Side-chain swaps in a minibinder for adenylate kinase

The starting design was a 63-residue minibinder with three helices, modeled against adenylate kinase from Bacteroidota. All the structures here were computed, as were the effects on binding, and none has been checked by experiment.

Target sequence: MINLVIFGPLGSGKGTQAQKIKEKYGFIHFSTGDLLRDEIKKQTPLGKNIEMVVNSGALVSDELIEEIVKEFIKNNKNARGIIFDGFPRTLHQAEMLDKELANNNMKIDLVIKLDIPEATIKNRLQYRALKEGRADDNDETINNRLQFYYNHTLPILNYYKKTNKNIVDIYGDRDVNEVFNDICKQIDRLL

Starting binder: MDYKKNYEDAMELVKDIPNLYEKLEKELNYYIELEKKGELTQEHLDEIAEGLRKFYGKYQYED

Computed backbone of the complex, before any changes:
């Protein structure tokens, strides 16, 4: 079983790479947003609570996210692997993820960090805004989201370094298949 | 709905991004002043909830 975390800022192509990894290796894709939406759809007591919190404009607590992550890991411990995409987003979540994986005799085997020049990200997002008419992709919003990403990713990467995770930097300002081939080289070393 | 707590939680989430923190603080203060005047309406609360829902999507759980 191979469990990996993929980091990349807004506009990095992280989602495209995660989908390609899923298609090639048959790994289960984890996304916090999708997981919250799926739990809401189930209309469980947990899903109803999440829906109420989200619709009221309240913070989804770490305790609530932890409950969902525990259930996800339990239900997928026999998978070929898991791709954690956009999670963890905080140091606390990174520590909790390690704890819950360990409780199931699992671990993070690979941390992929997509490196992309800020100018390339901004160009990609500006093109998307023009083509799709997305008003919330203005320069100030893009800059705030990038600053948030970098500020909150650094503590997580430091934690993973201190806990001896295999962290790999992959240059992402290339053809999508060249980026994917480099990712595959890293995954194939663990097979 | 405790809109003050919801803004304070959002501000804590982005406390390391001063311009965003200050924007949220100004919004919070605007609604606090409306409440003091008895002018805070349900339409205002719905606007707050929708705005913070989009904010949390961007900064907490969507890519």
């Amino acid at each position: 079983m191979i469990n990996l975390v993929i980091f990349g800022p807004l506009g990095s192509g992280k989602g495209t790479q995660a989908q390609k990894i899923k298609e090639k290796y048959g790994f289960i894709h984890f996304s916090t947003g999708d997981l919250l939406r799926d739990e809401i759809k189930k209309q469980t007591p947990l899903g109803k609570n999440i829906e109420m919190v989200v619709n009221s404009g309240a913070l989804v607590s770490d305790e609530l996210i932890e409950e969902i992550v525990k259930e996800f890991i339990k239900n997928n411990k026999n998978a070929r692997g898991i791709i954690f995409d956009g999670f963890p987003r905080t140091l606390h979540q990174a520590e909790m993820l390690d704890k819950e994986l360990a409780n199931n005799n699992m671990k993070i085997d690979l941390v992929i960090k997509l490196d992309i020049p800020e100018a390339t990200i901004k160009n990609r997002l500006q093109y998307r805004a023009l083509k799709e008419g997305r008003a919330d992709d203005n320069d100030e919003t893009i800059n705030n989201r990038l600053q948030f990403y970098y500020n909150h990713t650094l503590p997580i990467l430091n934690y993973y370094k201190k806990t001896n995770k295999n962290i790999v930097d992959i240059y992402g300002d290339r053809d999508v298949n060249e980026v994917f081939n480099d990712i595959c080289k890293q995954i194939d070393r663990l097979l | 709905m405790d809109y003050k707590k919801n803004y304070e939680d959002a501000m804590e989430l982005v406390k390391d991004i001063p311009n965003l923190y200050e924007k949220l603080e100004k919004e919070l203060n605007y609604y606090i002043e409306l409440e003091k005047k008895g002018e805070l309406t349900q339409e205002h609360l719905d606007e707050i909830a929708e705005g913070l829902r989009k904010f949390y999507g961007k900064y907490q759980y969507e890519d």

The binder's first helix and the loop after it reached from the target's Ser56–Leu59 stretch to the target helix bearing Asn144, Phe148 and His152. Its second helix touched Asn144 near its beginning, and its third lay against the target's Val54–Val60 segment, Arg145 and Phe148. The acidic tail formed salt bridges with the target's Lys14, Arg37 and Arg89.

Each mutant carried one swap in the binder and was compared with the parent, meaning the best design up to that point.

1. Asp9Gln, in the first helix, ranked about the same as the parent. Glutamine rested against the target's Leu59 just as aspartate had, while a few contacts came and went elsewhere. The negative charge therefore seemed dispensable, and the starting design remained the parent.

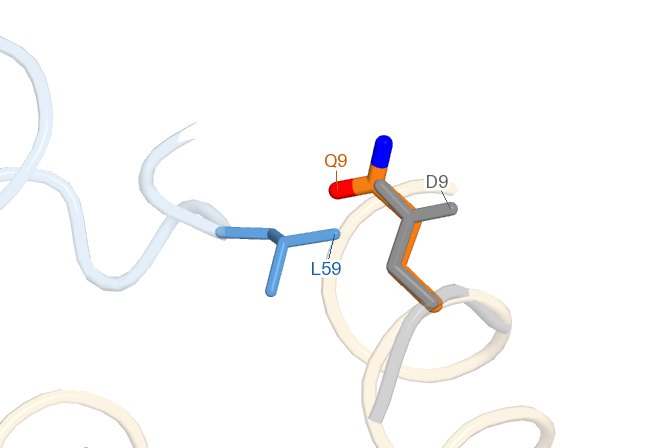
Asp9Gln beside the target's Leu59, with the old side chain in gray, the new one in orange and target residues in blue. In every panel, a dashed line is a polar contact in that particular model; the description keeps to bonds found in a majority of the models.

2. Asn6His, also in the first helix, made no appreciable difference to the prediction and was not kept. Asparagine had hydrogen-bonded to the backbone of the target's Ser56 and nestled against Gly57 and Ala58. Histidine, which can also donate a hydrogen bond, preserved all of this and added some packing on Ser56.

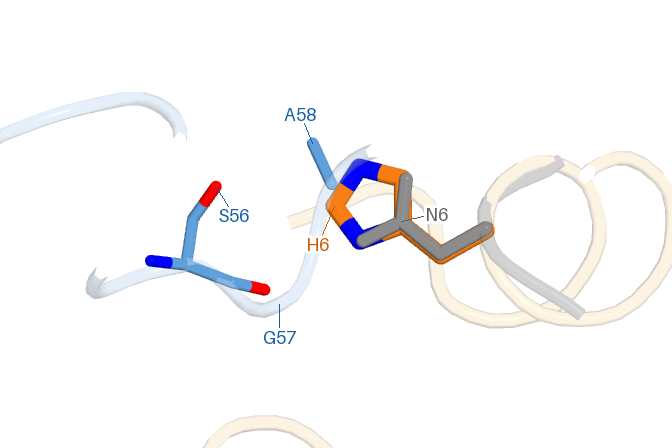
Asn6His with the target's Ser56, Gly57 and Ala58.

3. The predicted effect of Glu12Lys was negative, so the parent stayed. Neither residue at this first-helix position had a lasting contact with the target. Farther away, the binder's Tyr56, Gln60 and Tyr61 lost contacts while Lys58 and Tyr59 gained some. The charge reversal may have acted indirectly, but the contacts offer no clear explanation.

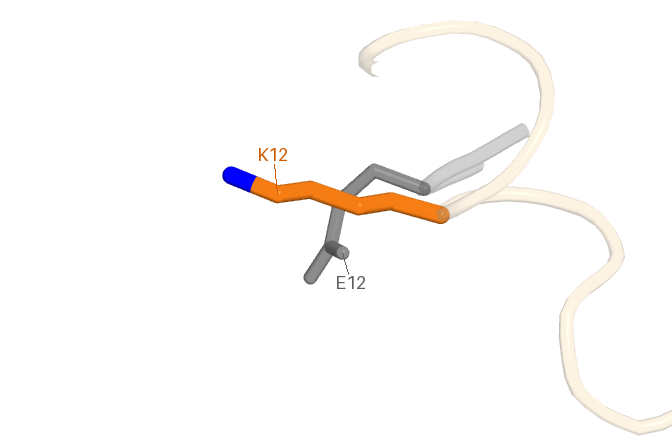
Glu12Lys, with no target residue near enough to be drawn.

4. Leu52Thr, in the third helix, came out level with the parent and was set aside. Threonine kept leucine's contact with the target's Gly57 and added a hydrogen bond to its backbone. Losses of packing by the binder's Asn6 and Gln60 may have offset that gain.

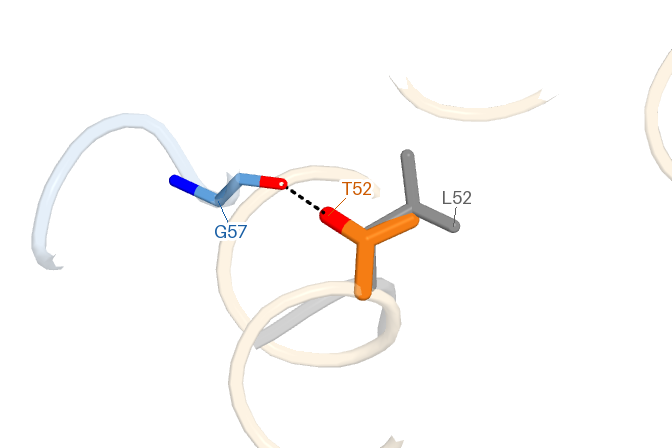
Leu52Thr next to the target's Gly57.

5. Tyr59Val, later in the third helix, ranked worse and was dropped. The tyrosine had lain against both Arg145 and Phe148 of the target, whereas valine reached only Phe148. The binder's Asp16 also lost its hydrogen bond to His152, though Lys58 found a salt bridge with the target's Asp136. Valine was probably too short to replace a ring spanning that surface.

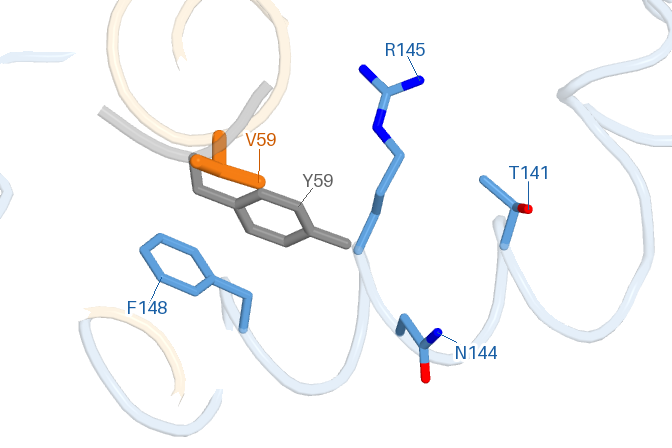
Tyr59Val with the target's Thr141, Asn144, Arg145 and Phe148.

6. Ile17Ala, in the loop after the first helix, also had a negative predicted effect and went no further. Isoleucine had covered the target's Gln147 and Phe148, but alanine merely grazed Asn151. The neighboring binder residue Asp16 let go of the target's His152, suggesting that hydrophobic bulk here helped hold the loop in place.

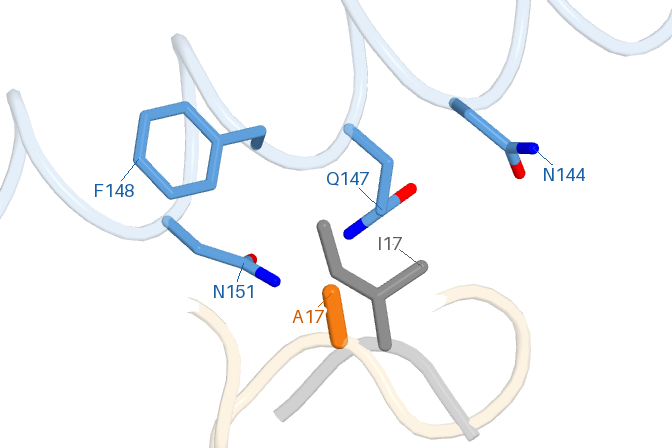
Ile17Ala facing the target's Asn144, Gln147, Phe148 and Asn151.

7. Leu13Asp ranked far worse, leaving the parent unchanged. This first-helix leucine had sat against the target's Phe148, and with aspartate the binder could no longer be placed reliably. A likely reason is that a carboxylate beside an aromatic face gives up water without gaining a good partner.

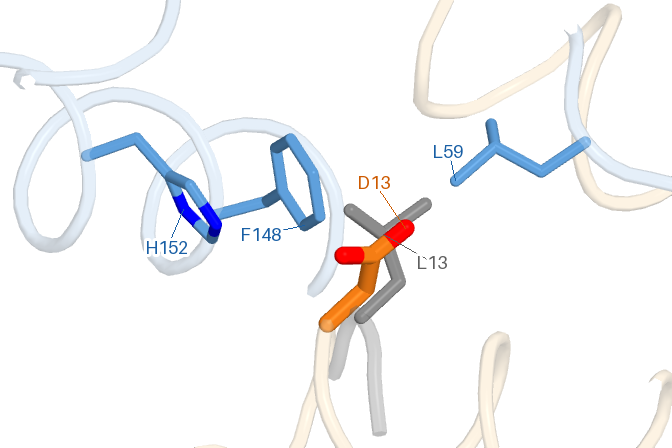
Leu13Asp near the target's Leu59, Phe148 and His152.

8. With Asn6Gln, the predicted effect was strongly negative, and the swap was discarded. Asparagine had fitted against the target's Ser56–Ala58 stretch, but the mutant had no dependable binding mode. Glutamine carries the same amide one carbon farther out, which may have spoiled the hydrogen bond to the Ser56 backbone. Since histidine was tolerated, geometry seems a likelier cause than size alone.

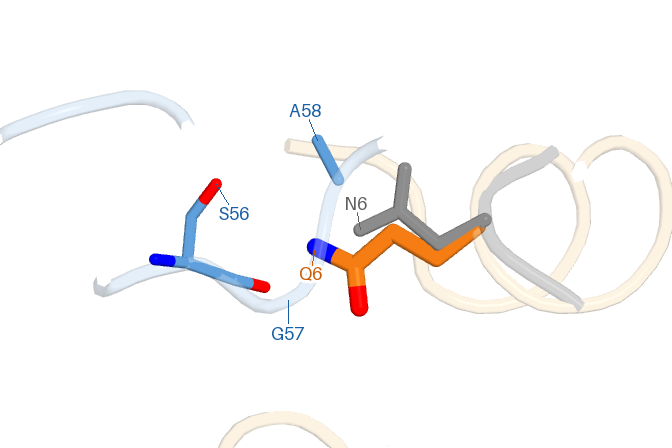
Asn6Gln laid onto the earlier design's pose, with the target's Ser56, Gly57 and Ala58.

9. Asp9Lys fell far below the parent and was rejected. Aspartate had contacted the target's Leu59, while the lysine version yielded no trustworthy placement. Neutral glutamine had been acceptable here, so the trouble may have been lysine's positive charge or extra length.

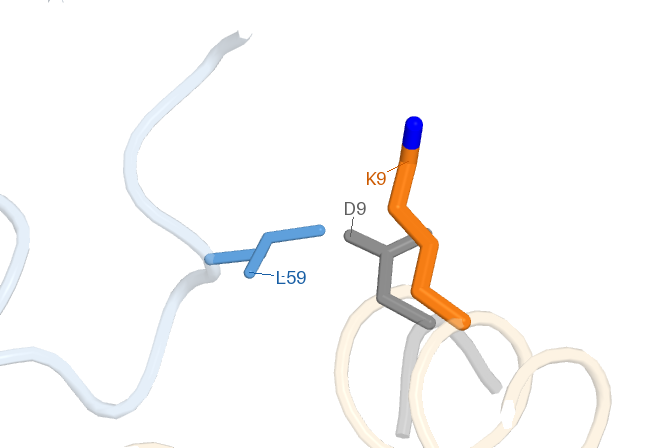
Asp9Lys beside the target's Leu59.

10. Lys58Asp, in the third helix, ranked better and became the new parent. Lysine had leaned on the target's Arg145, putting like charges side by side. Aspartate kept the packing and formed a salt bridge with that arginine, and its backbone added a hydrogen bond. Replacing repulsion with attraction plausibly accounts for the gain.

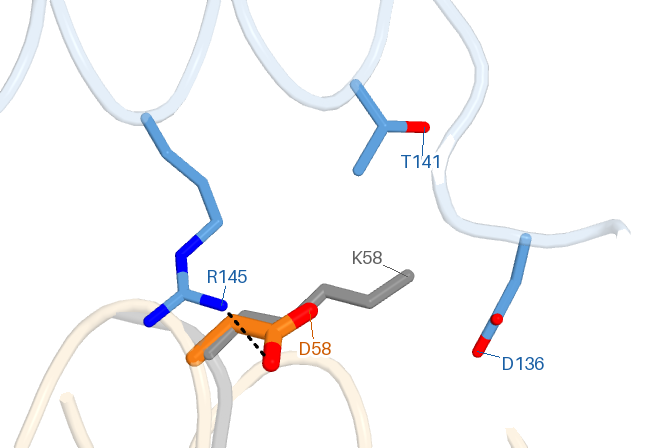
Lys58Asp with the target's Asp136, Thr141 and Arg145.

11. Asp16Leu ranked far worse than this new parent and was not retained. From the loop after the first helix, aspartate had hydrogen-bonded to the target's Asn151 and His152. Leucine's side chain cannot make such bonds, which may explain why the modeled complex became so uncertain.

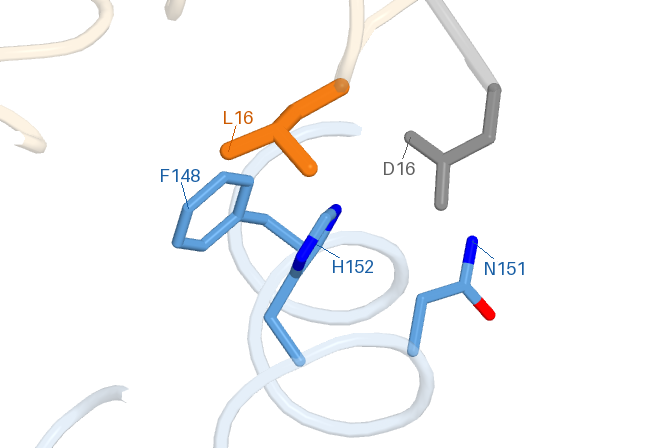
Asp16Leu laid onto the earlier design's pose, near the target's Phe148, Asn151 and His152.

12. Ile17Ala, now alongside Lys58Asp, had a large negative predicted effect and was dropped again. Isoleucine's packing on the target's Gln147 and Phe148 vanished, and alanine made no persistent contact. The binder's Asp16 lost its bonds to both Asn151 and His152, strengthening the idea that these loop neighbors worked together.

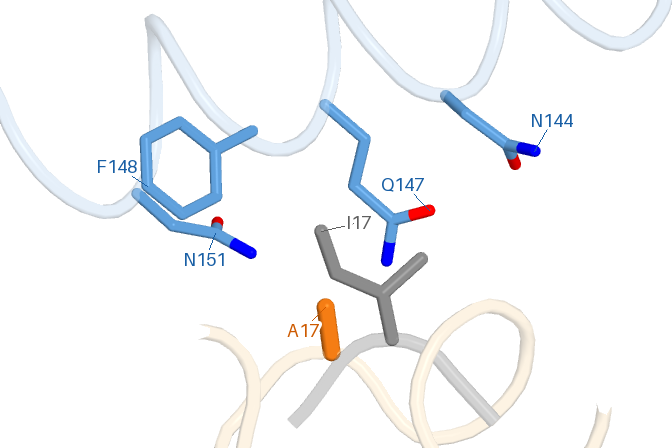
Ile17Ala with the target's Asn144, Gln147, Phe148 and Asn151.

13. The predicted effect of Arg53Lys, in the third helix, was positive, and it joined Lys58Asp in the parent. Lysine retained arginine's packing on the target's Val54 and added a hydrogen bond to Asn55. With the charge unchanged, the benefit probably came from a shorter side chain placing its tip more suitably.

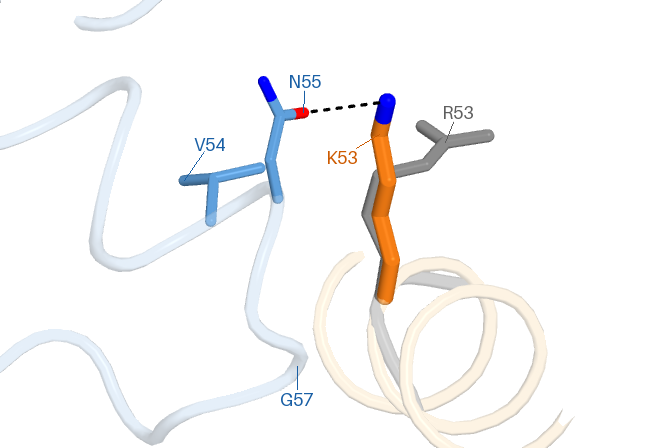
Arg53Lys near the target's Val54, Asn55 and Gly57.

14. Tyr59Val ranked far worse on the updated parent, so tyrosine stayed. Once more, valine touched the target's Phe148 but missed Arg145. The binder's Asp16, Tyr56 and Gln60 also lost contacts with the target's His152, Gly57 and Val60, respectively. The ring appeared to steady the interface well beyond its own neighbors.

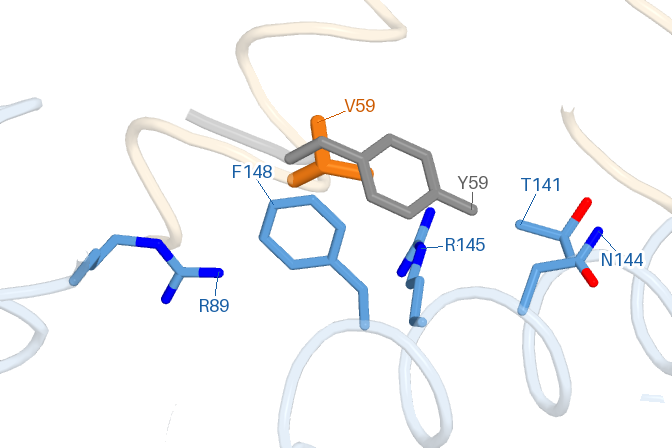
Tyr59Val with the target's Arg89, Thr141, Asn144, Arg145 and Phe148.

15. Ile17Val left the ranking essentially unchanged and was not adopted. Valine matched isoleucine's contacts in this parent, with the target's Asn144, Gln147 and Phe148. The binder's Asp16 now bonded to Asn151 through its backbone instead of its side chain. Given the alanine results, a branched hydrophobic residue seemed to supply enough bulk even when one carbon smaller.

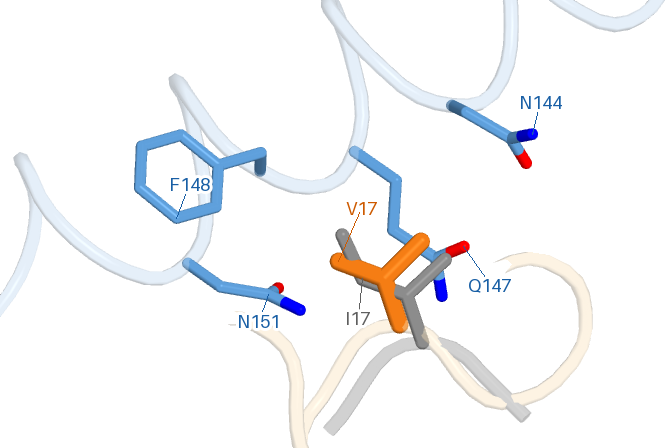
Ile17Val against the target's Asn144, Gln147, Phe148 and Asn151.

16. Tyr56Asn, in the third helix, ranked better and was carried forward. Tyrosine had spread over the target's Gly57, Ala58 and Leu59. Asparagine kept the Leu59 contact and traded the rest for a hydrogen bond to the Gly57 backbone. A compact amide may suit this exposed backbone better than a broad ring.

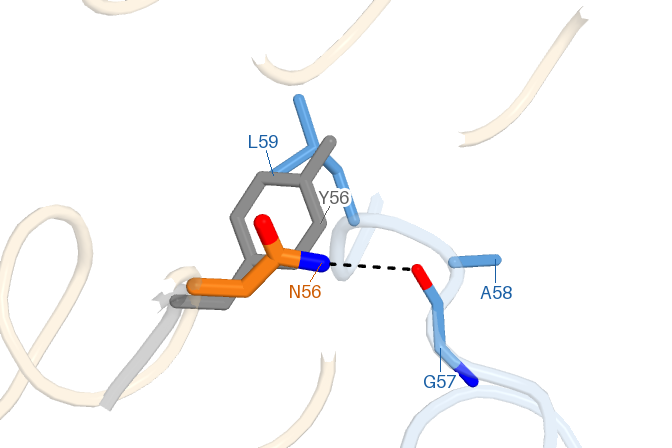
Tyr56Asn beside the target's Gly57, Ala58 and Leu59.

The best design overall combined Arg53Lys, Tyr56Asn and Lys58Asp, all in the third helix. It ranked far better than the start, and its interface was predicted with confidence. The new hydrogen bonds from Lys53 and Asn56 were present. Asp58 still touched the target's Arg145, but their salt bridge was not evident in the final model, so that pairing is less certain.

Final binder: MDYKKNYEDAMELVKDIPNLYEKLEKELNYYIELEKKGELTQEHLDEIAEGLKKFNGDYQYED

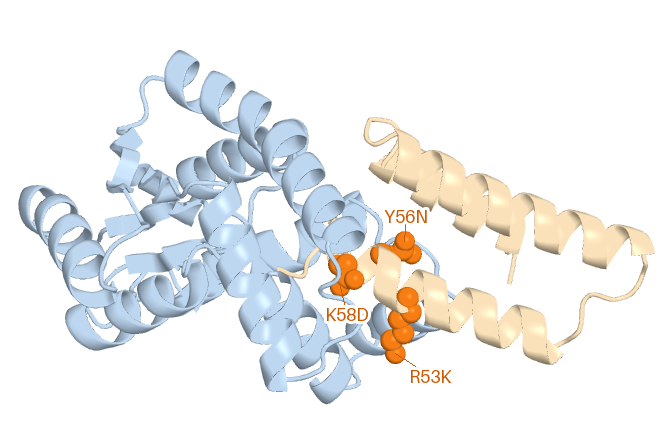
The whole final complex, with the target in pale blue, the binder in pale orange and side chains that differ from the start as orange spheres.

So what does this target want from a binder? Around its Phe148, the predictions favor hydrophobic cover: leucine at binder position 13, isoleucine or valine at 17, and a tyrosine at 59 that also reaches Arg145. Beside that patch, they favor aspartate at 16 for the target's Asn151 and His152, and aspartate over lysine at 58 next to Arg145.

Along the target's Val54–Leu59 stretch, they favor well-placed hydrogen-bond donors, with asparagine or histidine at binder position 6, lysine at 53 and asparagine at 56. Position 9 accepted aspartate or glutamine, and 52 accepted leucine or threonine. The binder's Glu62 and Asp63 kept salt bridges to the target's Arg37 and Lys14, though the tail was never varied.

The predictions argue against aspartate at binder position 13, leucine at 16, shrinking 17 to alanine or 59 to valine, glutamine at 6, and lysine at 9 or 12.